# Design review: a nanobody against a Xenorhabdus DUF5405 protein

The target was a DUF5405 domain-containing protein from Xenorhabdus. The site spanned helical segments, loops and a short strand near the C-terminus, and mixed hydrophobic with charged side chains.

Target sequence: MNESIILDPKDGVYITDTRFAVVTHEKHPGKRALLQVGTYDRRYSLVGWHDSDVSLVAELVNLHVSHIRHQMRSVDDYLNTVEVITRRCQAALNLLNPDTYGGIVV

Starting nanobody: EVQLVESGGGLVQPGGSLTLSCAASGFGFDSDITAWYRQAPGKKRELVAYIFFEGIGRYMKSVKGRFTISRDNAKNSVYLQMNSLRAEDTAVYYCAAIDDSTQPIYWGQGTLVTVSS

Here is the predicted structure of the unmutated complex.
Amino acid sequence: MNESIILDPKDGVYITDTRFAVVTHEKHPGKRALLQVGTYDRRYSLVGWHDSDVSLVAELVNLHVSHIRHQMRSVDDYLNTVEVITRRCQAALNLLNPDTYGGIVV
Amino acid sequence: EVQLVESGGGLVQPGGSLTLSCAASGFGFDSDITAWYRQAPGKKRELVAYIFFEGIGRYMKSVKGRFTISRDNAKNSVYLQMNSLRAEDTAVYYCAAIDDSTQPIYWGQGTLVTVSS
Repeated sequence: MNESIILDPKDGVYITDTRFAVVTHEKHPGKRALLQVGTYDRRYSLVGWHDSDVSLVAELVNLHVSHIRHQMRSVDDYLNTVEVITRRCQAALNLLNPDTYGGIVV
Repeated sequence: EVQLVESGGGLVQPGGSLTLSCAASGFGFDSDITAWYRQAPGKKRELVAYIFFEGIGRYMKSVKGRFTISRDNAKNSVYLQMNSLRAEDTAVYYCAAIDDSTQPIYWGQGTLVTVSS
């Protein structure tokens, strides 16, 4: 199953101002992979597969917040950070799968 | 009232260039992401390039190095400069805007690009 799969962040959507990208693969229908990009030697690594947008967003927020927690000075800083990263992640997911949210032709 | 109007499509020879424009009104240009998609006959609509409000553009592999996405905040517009065009770039090109990640994507009507001898 997974031994033939190559996941490349350039086949997906980078999440603004983070080291993460989201991709899909035809061998995993209905799932999204969270990739961490910018590892040593310019490689990327699979963080995990997710069956839902909420599951993926939650994992990313946790990883990102854990990384920058020492820079936060208040609960308000935390809330703003979670909101911003959540919105950026959801925007990337929308780009990757635009039919999910029902588009409006204008 | 929200509008996204694509323009700049047409007939061009292989190796040629075109610039597509997406003019937004009503909301649009301060949206977090503006994107270009394309749909060739009988194929699924595919993402081509996208640009964040801060002006950083990103590209799918099929067009990287040939296409450039940019934005002009004063004109409420996003552009797709297409160079070194190939027959496989023939498609209807759509502008799309995402104003809030919880809102529906707004689509323009599309502009036809034909790359043909």

All structures and outcomes here were computed, and none was measured in an assay. Residues are numbered sequentially along each chain, not by an antibody scheme. The starting design, the first running best, could not be placed on the target with confidence.

## Alanine 35 to isoleucine

Predicted affinity following the edit of alanine 35 to isoleucine turned out lower. The edit added branched bulk to CDR1, but neither design had a reliable pose, so no contact explained the loss.

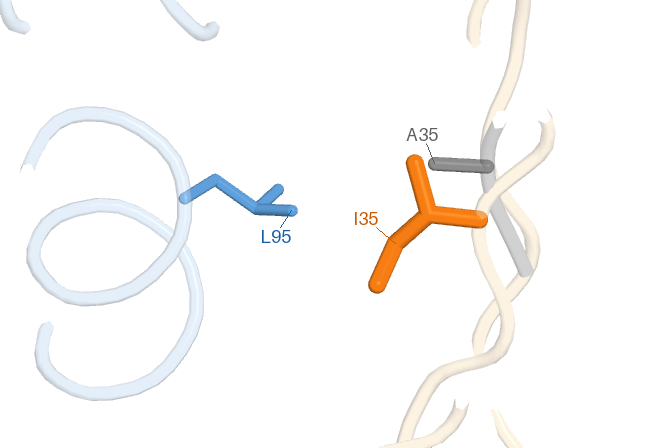
Alanine 35 to isoleucine near target Leu95, with the old side chain in gray, the new one in orange and target residues in blue. In every panel, a dashed line is a polar contact in that particular model; the text counts only contacts that most of the models share.

## Isoleucine 33 to leucine, tyrosine 50 to valine, proline 104 to tyrosine

This variant combined isoleucine 33 to leucine, tyrosine 50 to valine and proline 104 to tyrosine, one in each CDR. Predicted affinity worsened. The binder's placement stayed uncertain, and no single edit could be blamed.

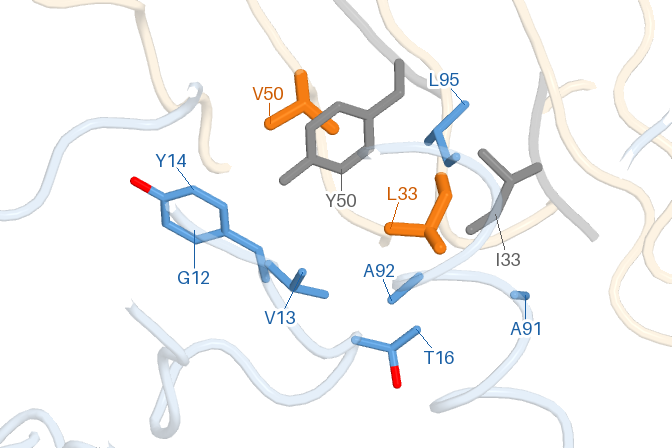
Isoleucine 33 to leucine and tyrosine 50 to valine, with target Val13, Tyr14, Ala91 and Leu95.

## Threonine 102 to valine

After threonine 102 was changed to valine in CDR3, the binder was expected to bind about as before. With a methyl in place of the hydroxyl, Val102 only grazed target Arg87, probably too lightly to matter. The edit was not kept.

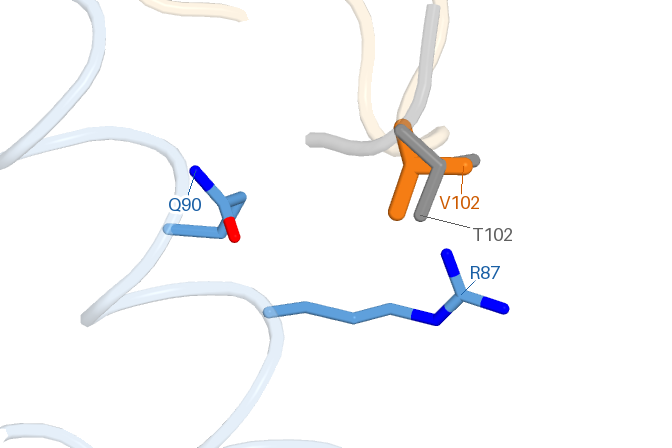
Threonine 102 to valine, with target Arg87 and Gln90.

## Tyrosine 50 to glutamate, isoleucine 98 to arginine, isoleucine 105 to valine

With tyrosine 50 changed to glutamate, isoleucine 98 to arginine and isoleucine 105 to valine, computed affinity came out lower. The edits put charges into CDR2 and CDR3 and trimmed a hydrophobic side chain, but no dependable pose showed which mattered.

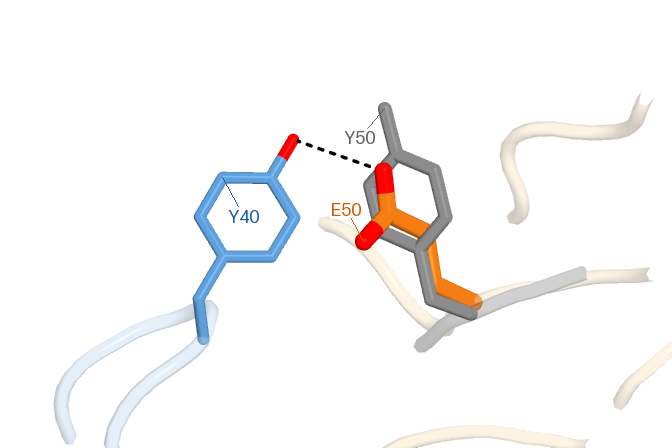
Tyrosine 50 to glutamate near target Tyr40, with the old binder laid onto the new pose.

## Arginine 58 to valine

This variant changed arginine 58 to valine, and modelled affinity worsened. CDR2 traded a long, positive side chain for a short, nonpolar one. With neither pose settled, the cause stayed unknown, and the starting design remained the running best.

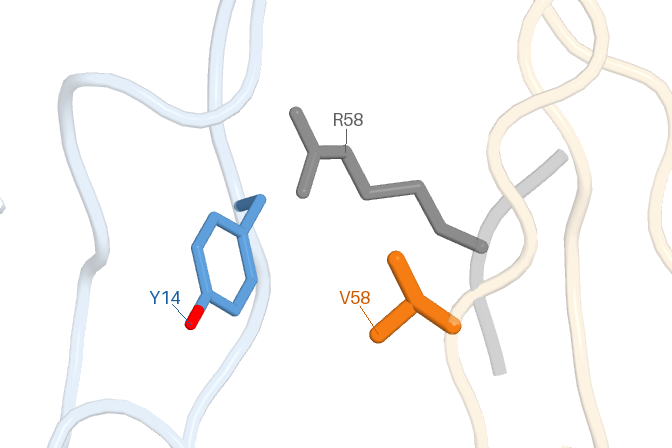
Arginine 58 to valine, with target Tyr14.

## Isoleucine 33 to phenylalanine, phenylalanine 52 to tryptophan, isoleucine 98 to tyrosine

After isoleucine 33 went to phenylalanine, phenylalanine 52 to tryptophan and isoleucine 98 to tyrosine, the binder was predicted to bind tighter. A defined interface appeared. Phe33 in CDR1 lay against target Ala91 and Leu95, and Tyr98 in CDR3 against target Asn94 and Leu95. Trp52 in CDR2 met target Thr16 and Arg88 and hydrogen-bonded to the backbone of target Tyr14.

Tryptophan has a ring NH that phenylalanine lacks, which may have helped fix the pose, although this variant isolated none of its edits. All three were carried into the new running best.

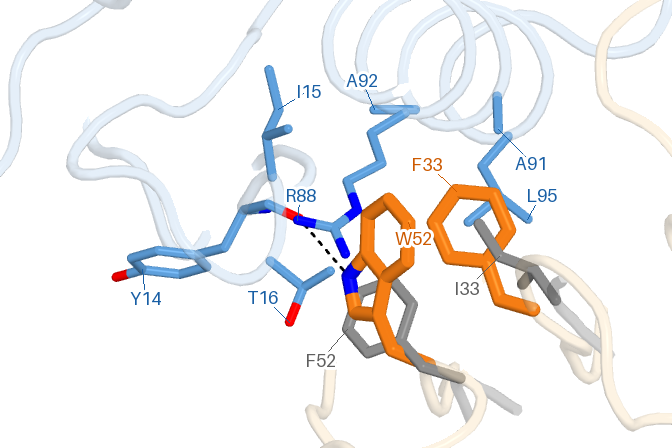
Phenylalanine 52 to tryptophan and isoleucine 33 to phenylalanine, with target Tyr14, Thr16, Arg88, Ala91 and Leu95.

## Tryptophan 52 to glutamine, tyrosine 98 to histidine, isoleucine 105 to glutamine

Following the edits of tryptophan 52 to glutamine, tyrosine 98 to histidine and isoleucine 105 to glutamine, predicted affinity was far lower. Besides the Trp52 and Tyr98 contacts, the running best had binder Ile105 resting on target Pro98 and pairing backbones with target Ile104. The variant had no trustworthy pose, possibly because the more polar replacements together removed too much hydrophobic surface.

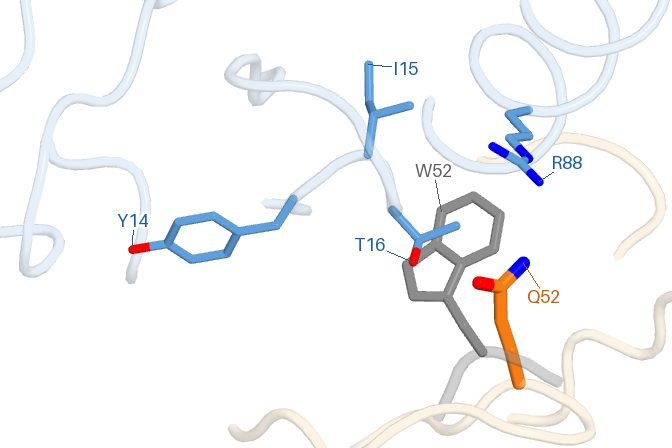
Tryptophan 52 to glutamine, laid onto the earlier design's pose, with target Tyr14, Ile15, Thr16 and Arg88.

## Phenylalanine 33 to leucine

This variant changed phenylalanine 33 to leucine. Predicted affinity improved greatly, and it became the running best. Leu33 touched target Ala91 and Leu95, as the ring had. Nearby, binder Asp32 gained a salt bridge to target Arg88, and binder Ala35 reached target Leu95. The bridge from binder Asp100 to target Arg87 was lost, as was the packing of binder Trp107 against target Ile104.

The smaller side chain probably let CDR1 settle closer to the helix. Leu33 had also appeared in an earlier losing variant, but in different company, without Tyr50, Trp52 or Pro104.

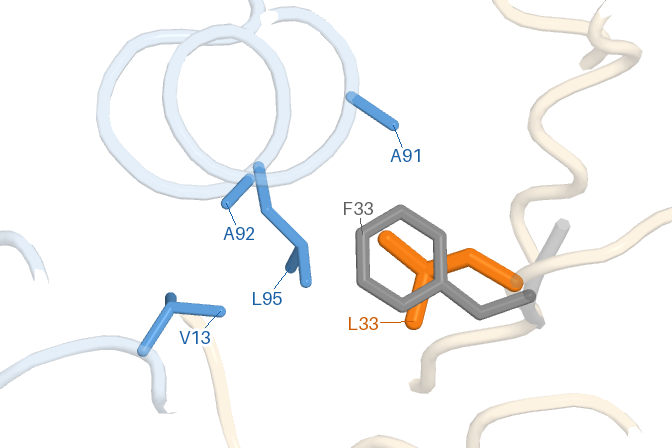
Phenylalanine 33 to leucine, with target Val13, Ala91, Ala92 and Leu95.

## Tyrosine 98 to valine

After tyrosine 98 was changed to valine, the binder was expected to bind tighter. In the running best, Tyr98 had touched target Ala91 and Asn94, whereas Val98 touched only Ala91. The contacts alone did not explain the gain, though a compact side chain may have fitted more easily beside the helix. This variant became the running best.

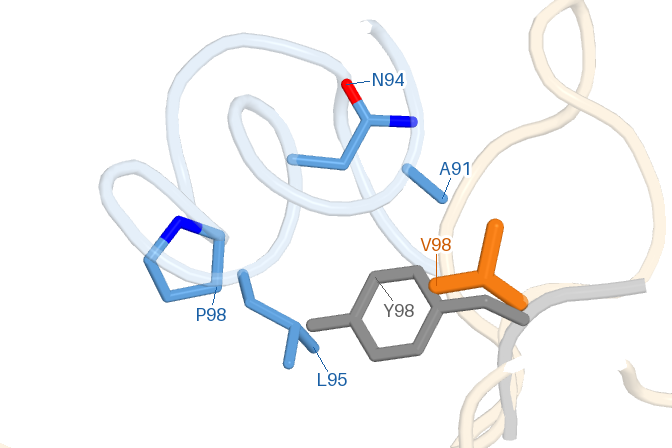
Tyrosine 98 to valine, with target Ala91, Asn94, Leu95 and Pro98.

## Isoleucine 105 to leucine

Computed affinity following the edit of isoleucine 105 to leucine was essentially unchanged. This CDR3 residue kept its backbone hydrogen bond to target Ile104 and its contacts with target Asn94 and Pro98, but no longer reached target Leu95. Binder Asp32 gained packing against target Arg88, while binder Trp52 lost target Ala91. These shifts may have balanced out, and Ile105 stayed.

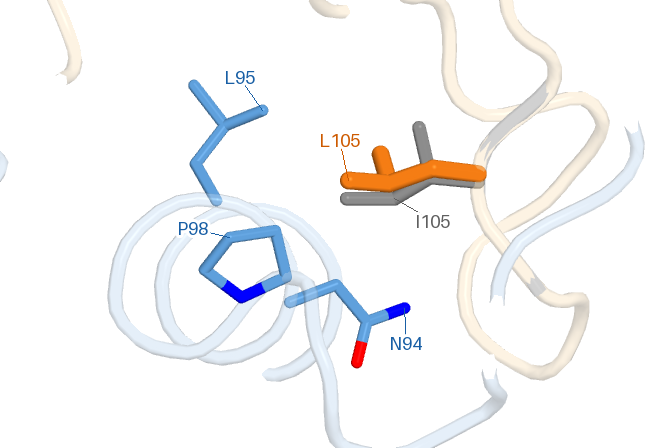
Isoleucine 105 to leucine, with target Asn94, Leu95 and Pro98.

## Tyrosine 50 to phenylalanine

This variant changed tyrosine 50 to phenylalanine in CDR2. Predicted affinity worsened sharply. Tyr50 had hydrogen-bonded to the backbone of target Gly12 and Tyr14 while lying against target Val13 and Leu95. Removing only its hydroxyl left the binder without a reliable pose, which suggested that those hydrogen bonds anchored it to the target loop.

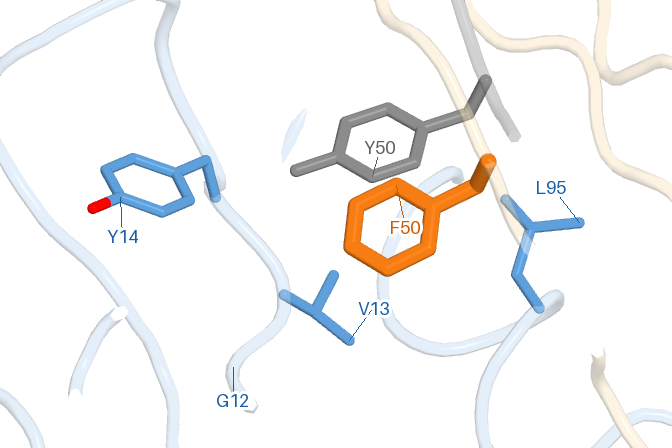
Tyrosine 50 to phenylalanine, with target Gly12, Val13, Tyr14 and Leu95.

## Tyrosine 50 to isoleucine

After tyrosine 50 was changed to isoleucine, the binder was predicted to bind far more loosely. Its placement again became uncertain. Isoleucine offered hydrophobic bulk but neither ring nor hydroxyl, consistent with a need to reach the target's loop backbone and bond to it.

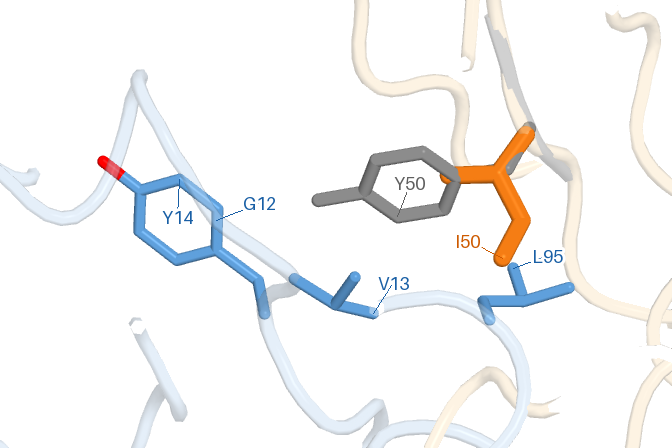
Tyrosine 50 to isoleucine, laid onto the earlier design's pose, with target Gly12, Val13, Tyr14 and Leu95.

## Isoleucine 105 to methionine

Modelled affinity following the edit of isoleucine 105 to methionine turned out about the same. Like leucine, methionine kept target Asn94, Pro98 and the backbone bond to target Ile104, and gave up target Leu95. Binder Trp52 lost touch with target Ala91 and Ala92. The position seemed to tolerate similar hydrophobic residues, perhaps because backbone pairing does not require a particular side chain. Ile105 was retained.

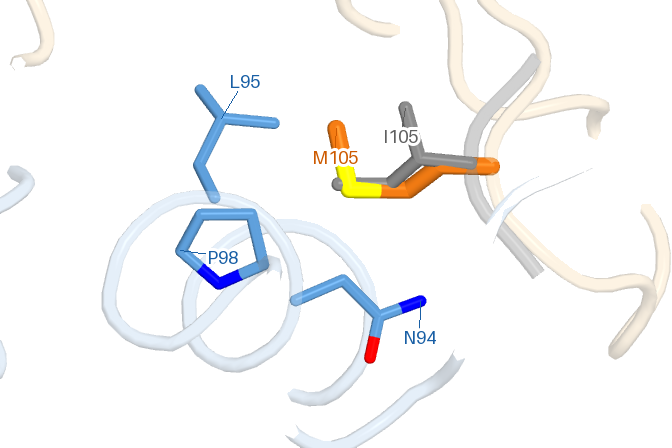
Isoleucine 105 to methionine, with target Asn94, Leu95 and Pro98.

## Proline 104 to asparagine

This variant changed proline 104 to asparagine in CDR3. Predicted affinity fell steeply. Binder Pro104 had rested against target Ile104, whereas asparagine found no stable partner, and the pose moved. Binder Leu33, Leu47 and Tyr50 now met target Leu96, but Tyr50 left target Val13 and Leu95, and binder Leu4 left target Val106. Proline's rigid, nonpolar ring may have held CDR3 in register with the target strand.

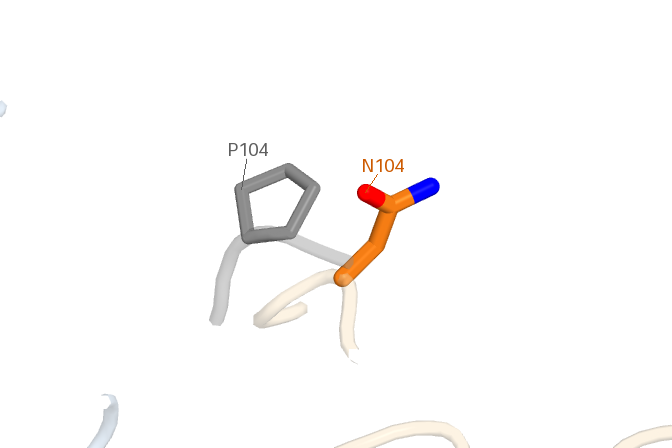
Proline 104 to asparagine, with the old binder laid onto the new pose and no target residue close enough to draw.

## Proline 104 to aspartate

After proline 104 was changed to aspartate, the binder was expected to bind much more weakly. The contact with target Ile104 again vanished and the binder shifted. Binder Leu33 gained target Ala92 and Leu96, and binder Leu47 also reached Leu96. Binder Leu4, Tyr50 and Trp52 lost target Val106, Leu95 and Thr16, respectively. Since neutral asparagine had also fared badly, losing proline was a likelier cause than adding charge.

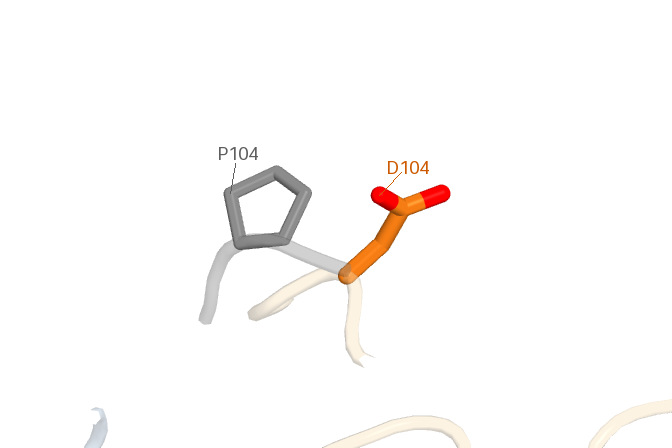
Proline 104 to aspartate, with the old binder laid onto the new pose and no target residue within drawing range.

## Tryptophan 52 to histidine

Predicted affinity following the edit of tryptophan 52 to histidine turned out far lower. Trp52 had spanned target Ile15 and Thr16 in the loop and target Arg88, Ala91 and Ala92 in the helix, while bonding to the backbone of target Tyr14. His52 retained only Thr16.

The salt bridges from binder Asp32 to target Arg88 and from binder Arg58 to target Asp41 also disappeared, and a new one from binder Arg45 to target Asp99 did not compensate. Histidine has a ring NH too, but was probably too small to span loop and helix.

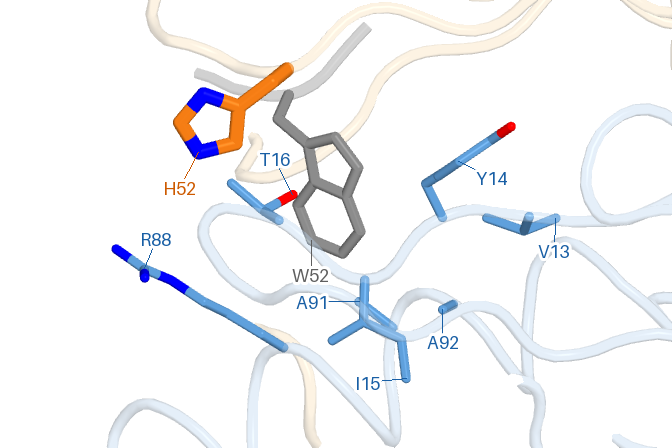
Tryptophan 52 to histidine, with target Tyr14, Ile15, Thr16, Arg88, Ala91 and Ala92.

## Leucine 33 to glutamine, arginine 58 to phenylalanine, aspartate 100 to threonine

This variant combined leucine 33 to glutamine, arginine 58 to phenylalanine and aspartate 100 to threonine. Computed affinity worsened greatly, and no clear pose remained. In the running best, Leu33 had covered target Ala91 and Leu95, Arg58 had lain against target Tyr14 and paired with target Asp41, and Asp100 had regained its bridge to target Arg87. The edits made a hydrophobic contact polar and removed both charges, and any of these could have contributed.

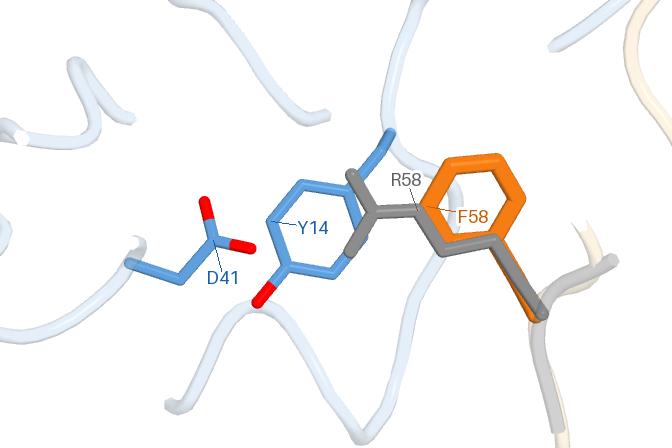
Arginine 58 to phenylalanine, laid onto the earlier design's pose, with target Tyr14 and Asp41.

## Tryptophan 52 to valine

After tryptophan 52 was changed to valine, the binder was predicted to bind far more loosely and could no longer be placed reliably. Valine's side chain could not hydrogen-bond to the backbone of target Tyr14 and was presumably too short to join loop and helix. As with histidine, the result pointed to a need for the full indole ring.

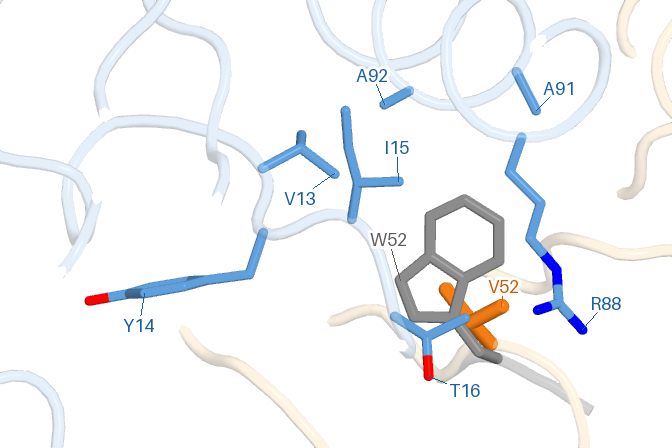
Tryptophan 52 to valine, laid onto the earlier design's pose, with target Tyr14, Ile15, Thr16, Arg88, Ala91 and Ala92.

## The resulting design and the target's preferences

The best design overall came from the edit of tyrosine 98 to valine. Its net changes from the start were isoleucine 33 to leucine, phenylalanine 52 to tryptophan and isoleucine 98 to valine. Its predicted affinity was far higher than the starting design's, and its interface was modelled with confidence.

Final nanobody: EVQLVESGGGLVQPGGSLTLSCAASGFGFDSDLTAWYRQAPGKKRELVAYIWFEGIGRYMKSVKGRFTISRDNAKNSVYLQMNSLRAEDTAVYYCAAVDDSTQPIYWGQGTLVTVSS

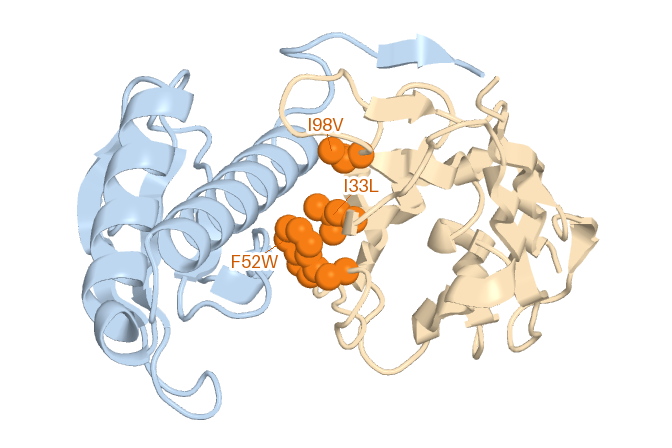
The whole final complex, with the target in pale blue, the binder in pale orange and the side chains that differ from the start as orange spheres.

The predictions favored two hydrogen-bonding aromatics in CDR2, Tyr50 and Trp52, each gripping the backbone of the target loop around Tyr14 while touching the neighboring helix. Against that helix, near target Ala91 and Leu95, they favored modest aliphatic side chains: leucine over phenylalanine at binder position 33 and valine over tyrosine at 98.

Along the target's C-terminal strand, they favored proline at binder position 104 and accepted isoleucine, leucine or methionine at 105, whose backbone paired with the target's, as did that of binder Trp107. Salt bridges surrounded this core, from binder Asp32, Arg58 and Asp100 to target Arg88, Asp41 and Arg87, respectively, and from binder Lys61 to target Asp8 and Asp11, although none was tested alone in this pose.

The predictions argued most clearly against removing the hydroxyl at binder position 50, shrinking the ring at 52, or replacing the proline at 104 with a small polar residue. Variants that made hydrophobic contact positions polar also fared poorly, though those edits were tried only in combination.